Researcher: The target is a CGNR zinc finger domain-containing protein from a Saprospiraceae bacterium, and the binder is a 71-residue minibinder.

Target: MPHPIETLSLDGGWLCLDFTNTVSTRLPATGDDYLHSWDDFAVWVARVDLLPETEYRIWKRMPPGDIAEPRALRELIYGLFSHYAEKGVVHPGHLEALNGYLHEVYAHTRICMTGNGLRRGVEDEPHLEKPLWLIALSAETLLLSDRLSRVKACDNCGWLFLDTSKNGARRWCNMSTCGSQIKAKAWYHRKKKAAQRGAGKGRKGKT

Starting design: SREVDIIVVDLDGREVPVRAVHLRSGMLFIFFAWKDIPHVTVAARLPPDISLEDLEREVRRNVREFFRKYG

The two are predicted to dock like this:
Amino acid sequence: MPHPIETLSLDGGWLCLDFTNTVSTRLPATGDDYLHSWDDFAVWVARVDLLPETEYRIWKRMPPGDIAEPRALRELIYGLFSHYAEKGVVHPGHLEALNGYLHEVYAHTRICMTGNGLRRGVEDEPHLEKPLWLIALSAETLLLSDRLSRVKACDNCGWLFLDTSKNGARRWCNMSTCGSQIKAKAWYHRKKKAAQRGAGKGRKGKT
Amino acid sequence: SREVDIIVVDLDGREVPVRAVHLRSGMLFIFFAWKDIPHVTVAARLPPDISLEDLEREVRRNVREFFRKYG
């Protein structure tokens, strides 16, 4: 099933959310997978600049891992944040599952000096799982941040995104595509309803 | 990795389709829809060399524990 990873839009606004969006859609159900193989995951890792170029070259030459692992972590993170986006709370079962994964990750973390000061990072030693550790830490950081209340699911495709708009009213992952589809559907619905009642057209120009 | 697809009955007698993935590292991820939560994940650690029969039993046990804890 071809959804080439090179064509994937990066609309999440946060690393772990972009990772959850490696499927064609989440509505009405999860669609086709962009991560067909470990090679597709490696391309995605490069596209999001997850590893410095020299480290990426070393990592990419390692024997490929099992694509089931990136897919499983993706669905764990998606379940957690999609539930939050819908219900406004984090389910304790999702939190327990993420903490279970993070328990192993913490053994590979360390305090690092970066150009932006002291940060928690991962050890320098090459590991096949390092991109997944960084993605899991991205999820932890988002959960603990003041940005959590800005995590939303797109009304059209169900992709997760961080709403960075001033008014916090963004409803879709991409205004020029998913936003346009929502507005067109809403206009059609109003036009159809107005024709049924014999009322004049009510045109607002908004979804 | 190894995959498991089974049905587990919840506390209300409803059949819940469950998919699980057991990674070579020993991590187990279990996915299902339940009640108004379409994307539940349960995670556990199992021996990487556990038998397929025992793996299915552990998936069932972990899902039933979730139902007991959050049902």

How does the binder sit?

Modeller: Its strands lie against the target's helices. Binder L23, M27, F29, F31, T41 and A43 cover a patch including target A68, A72, L76, A97 and Y101. Binder I37 and H39, in a loop, and F66 and Y70, in the helix, gather around target H83 and H91 to H94. Binder D36, R45 and K69 form salt bridges with target K87, E104 and E96, respectively. These structures, and every binding change we discuss, are computed rather than measured.

Researcher: What happens to binding with D36->Y in the binder?

Modeller: Predicted binding stays put. The loop gives up its salt bridge to target K87, and the tyrosine rests against target H83 instead, perhaps an even trade. The starting design remains the reference.

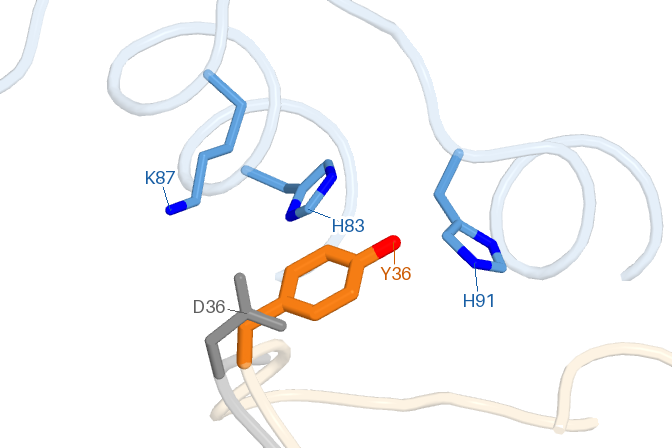
D36->Y with target H83, K87 and H91; close-ups show the old side chain gray, the new one orange and target residues blue. Each close-up shows one of several predicted models, with close polar atoms joined by dashes; the discussion ignores those that don't recur across predictions.

Researcher: Is V9->R predicted to strengthen or weaken binding?

Modeller: To strengthen it. Neither side chain at this first-strand position makes steady contact with the target, so the effect is probably indirect. The pose shifts: binder L23 reaches target D66, binder F29 reaches target E69, and binder P38 gains a backbone hydrogen bond to target H94, while the bridge to target K87 goes. This becomes the reference, and later rounds carry R9.

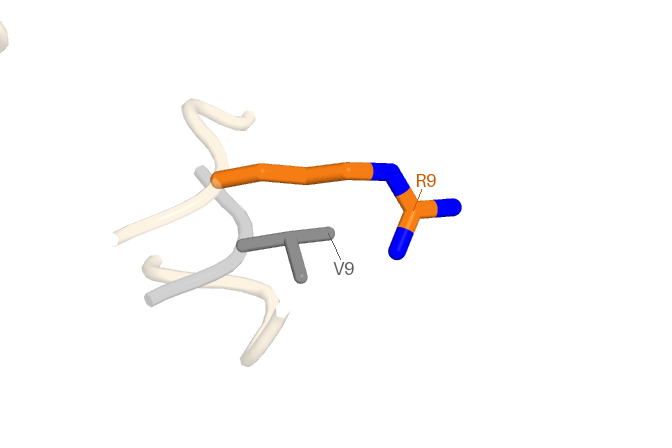
V9->R, with no target residue near enough to draw.

Researcher: Is Y70->D an improvement on the reference?

Modeller: No, a predicted step backward. The helix tyrosine lies against target P92 and G93 and hydrogen-bonds to target E96. Aspartate only grazes target H91; it likely lacks the reach, and its charge may sit poorly near that glutamate.

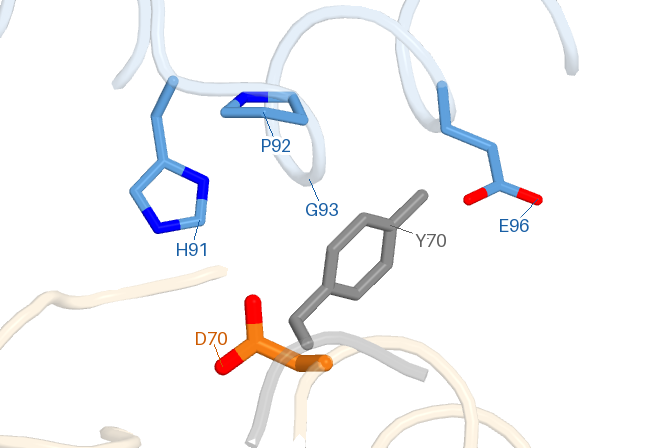
Y70->D with target H91, P92, G93 and E96.

Researcher: Say whether L23->H raises binding.

Modeller: It doesn't; predicted binding falls sharply. Leucine, on the second strand, packs against target D66 and E69. Histidine hydrogen-bonds to E69 but loses D66, and the pose moves. The polar bond apparently cannot replace leucine's fit.

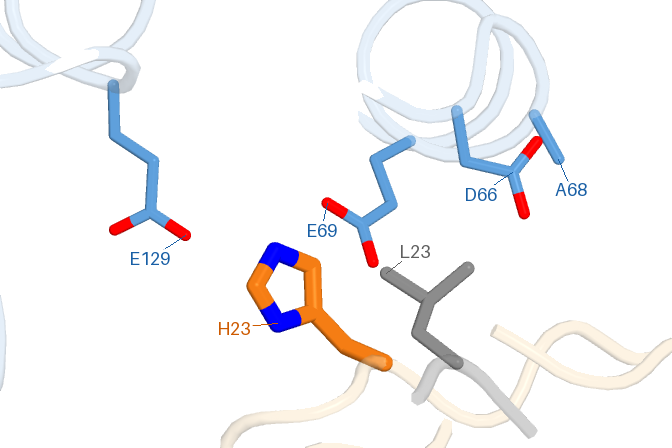
L23->H with target D66, A68, E69 and E129.

Researcher: And what does L23->G do?

Modeller: Modelled binding drops steeply. With no side chain, the position loses target D66 and hardly meets target E69. Binder S25 picks up a hydrogen bond to E69, but that seems a poor substitute for the packing.

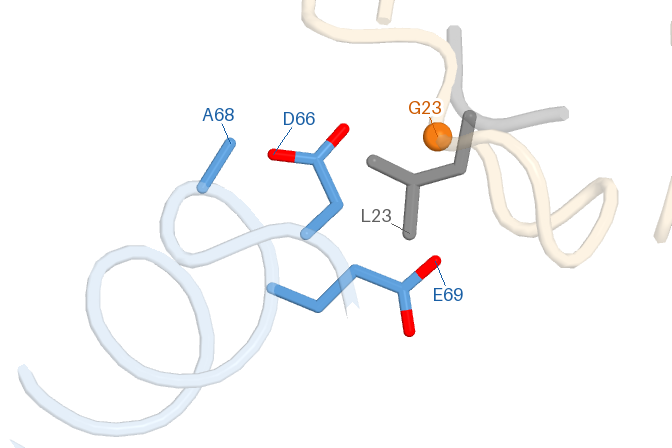
L23->G with target D66, A68 and E69.

Researcher: Should P38->N strengthen or weaken binding?

Modeller: Neither; predicted binding stays about the same. The loop's backbone hydrogen bond to target H94 disappears, and asparagine just brushes target E86. In the shifted pose, binder F31 gains target E75 and binder D36 meets target K87, which may compensate. The reference keeps proline.

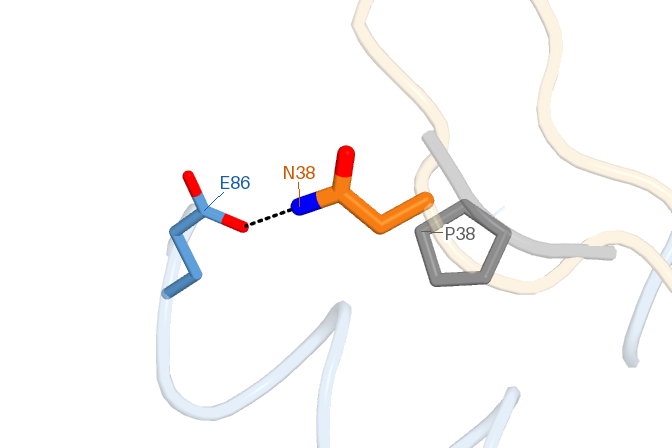
P38->N with target E86, the old binder laid onto the new pose.

Researcher: Does R45->Y improve on the reference?

Modeller: No, it is predicted to bind less well. Arginine on the fourth strand forms a salt bridge with target E104, whereas tyrosine finds no stable partner and the binder shifts. That suggests the charge pairing matters here.

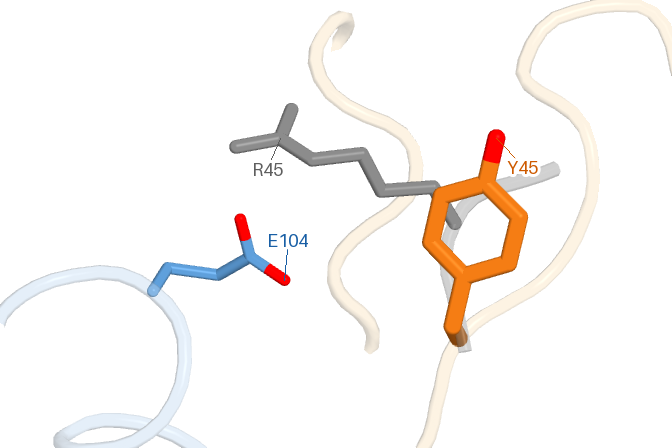
R45->Y with target E104.

Researcher: Tell me whether F29->L raises binding.

Modeller: It lowers predicted binding considerably. The third-strand phenylalanine contacts target E69, A72 and Y101. Leucine keeps the last two and swaps E69 for target L76 as the pose moves. It is still hydrophobic, so I infer that the ring's breadth and flat shape count.

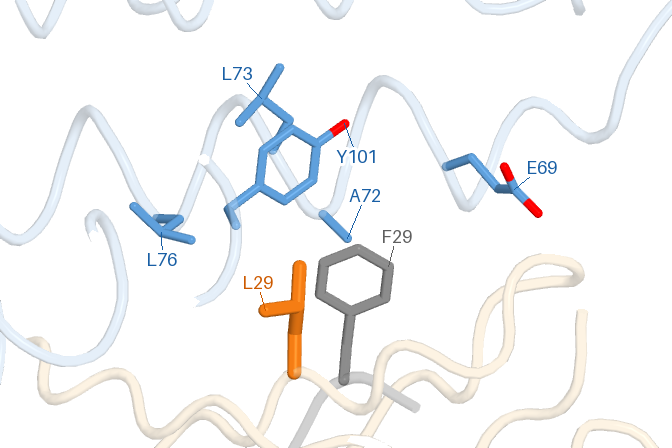
F29->L with target E69, A72, L73, L76 and Y101.

Researcher: What happens with F31->K?

Modeller: Computed binding decreases a great deal. This phenylalanine, further along the same strand, covers target A72. Lysine barely reaches target E75, forms no salt bridge with it, and the pose changes. A flexible, charged chain is probably poor cover for an alanine surface.

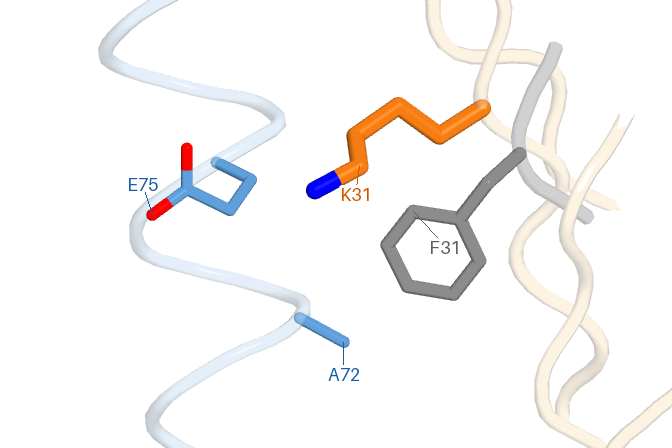
F31->K with target A72 and E75.

Researcher: Is Y70->L expected to strengthen or weaken binding?

Modeller: To weaken it greatly. Leucine loses the packing on target P92 and G93 and the hydrogen bond to target E96, only skimming target H91 in an altered pose. Since a neutral replacement also falls short, charge alone is unlikely to explain the position; tyrosine's ring and hydroxyl seem to suit it.

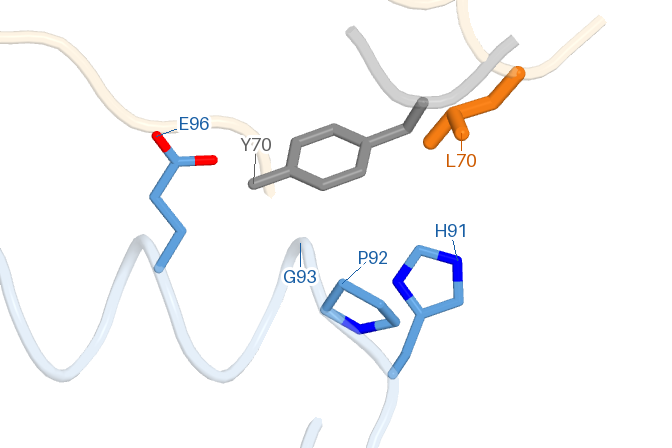
Y70->L with target H91, P92, G93 and E96.

Researcher: Would L23->M improve on the reference?

Modeller: No, the prediction is a large step backward. Methionine keeps target E69 but loses target D66, as histidine and glycine do. Binder I37 and H39 also lose packing on target H91 and H94, respectively. Leucine's branched shape appears to matter beyond its hydrophobicity.

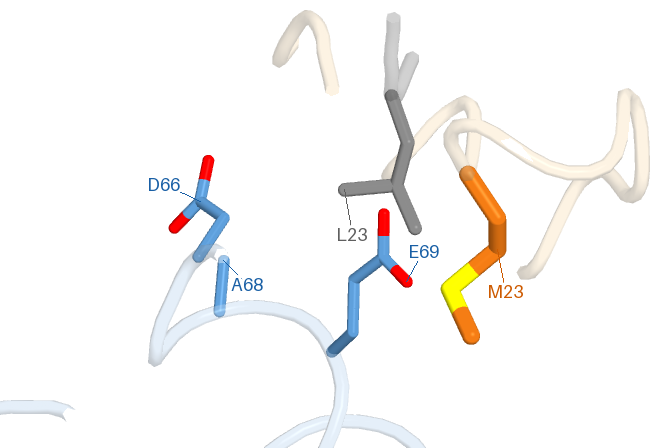
L23->M with target D66, A68 and E69.

Researcher: Say whether V40->Y raises binding.

Modeller: It doesn't; modelled binding goes down. In the reference, this fourth-strand valine sits against target E75 and L76. Tyrosine instead packs on target H91 and H94 and hydrogen-bonds to H91, while the pose shifts and binder I37 loses H91. The ring may be displacing a useful neighbour.

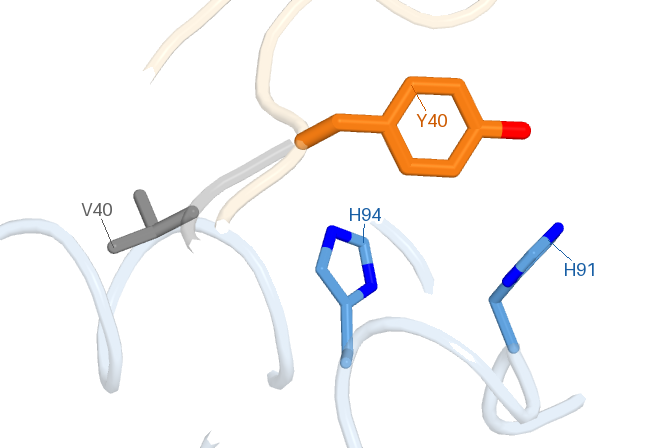
V40->Y with target H91 and H94, the old binder laid onto the new pose.

Researcher: What about V40->I?

Modeller: Predicted binding decreases markedly. Isoleucine touches the same target E75 and L76, and the only loss is binder H39's packing on target H94. Space may be tight, but the contacts don't explain why the drop exceeds tyrosine's.

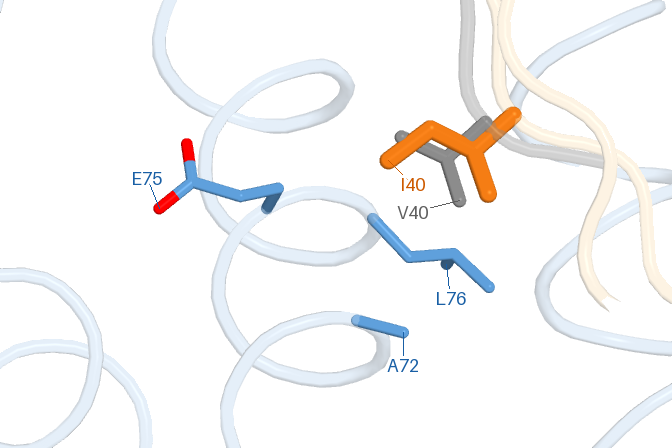
V40->I with target A72, E75 and L76.

Researcher: Does F66->A strengthen or weaken binding?

Modeller: It is predicted to weaken it substantially. The helix phenylalanine rests on target G93, and alanine has no lasting contact. The binder repositions, with its M27 leaving target Y101. Glycine leaves an exposed surface that a large ring can plausibly cover.

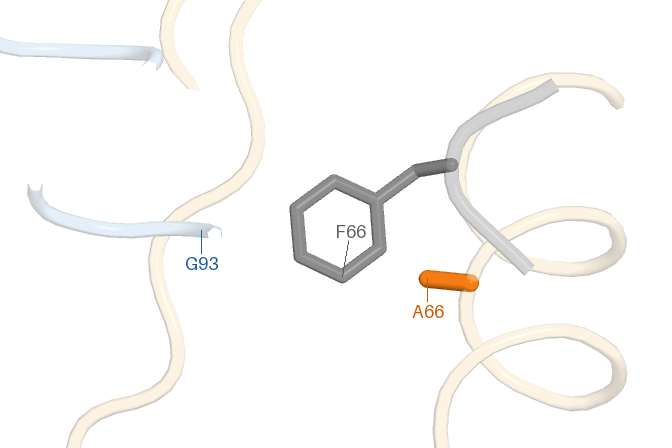
F66->A with target G93.

Researcher: Is I37->G an improvement on the reference?

Modeller: No, it is far worse in the prediction. Isoleucine packs against target H83 and H91; glycine holds neither, and the pose shifts. Removing the side chain probably costs an anchor and may loosen the loop.

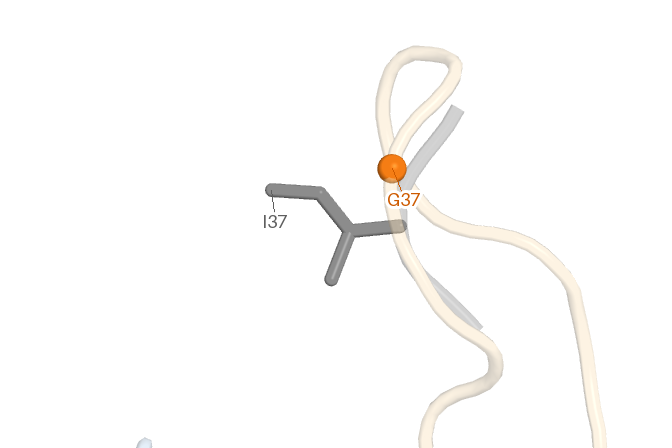
I37->G, the old binder laid onto the new pose, with no target residue near enough to draw.

Researcher: Tell me whether A43->F raises binding.

Modeller: It does, according to the prediction. In the reference, this fourth-strand alanine has no steady target contact. Phenylalanine reaches target A97, G100 and Y101, likely filling room that the small alanine and glycine leave beside the tyrosine. Binder F29 also regains target L76, though the P38 backbone bond is lost. This becomes the reference.

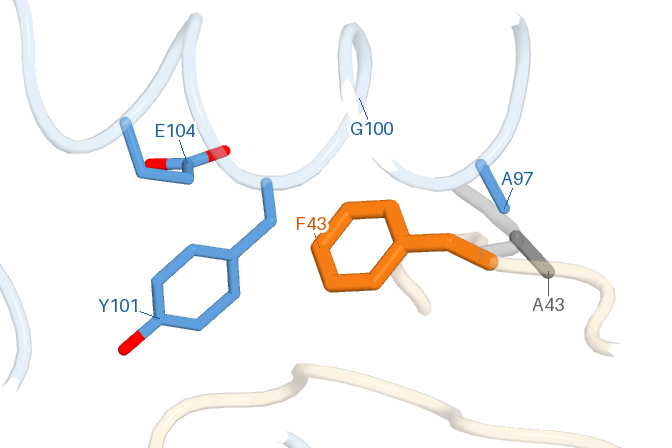
A43->F with target A97, G100, Y101 and E104, the old binder laid onto the new pose.

Researcher: Which design comes out best overall?

Modeller: V9->R + A43->F, predicted to bind far better than the start, with a confidently modelled interface.

Final design: SREVDIIVRDLDGREVPVRAVHLRSGMLFIFFAWKDIPHVTVFARLPPDISLEDLEREVRRNVREFFRKYG

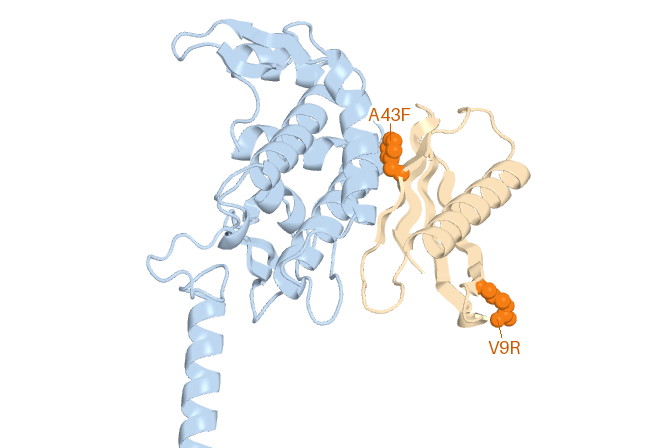
The final complex, target pale blue and binder pale orange, with the side chains that differ from the start as orange spheres.

Researcher: So what does this target want from a binder?

Modeller: The predictions favor aromatic rings over its helical face: binder F29 across target A72, L76 and Y101, F31 over A72, and F43 over A97, G100 and Y101. They favor binder L23 beside target E69, I37 against target H83 and H91, and F66 and Y70 near target G93, with the tyrosine hydrogen-bonding to target E96. Binder R45 supplies a positive partner for target E104, and R9 is favored for reasons the contacts leave unclear.

Binder positions 36 and 38 each tolerate the substitution tried, without gain. The predictions argue against shrinking the packing side chains, enlarging binder V40, or exchanging a good nonpolar fit for a new hydrogen bond. Even conservative swaps at binder L23, F29 and V40 are costly, so shape appears to matter as much as chemical class.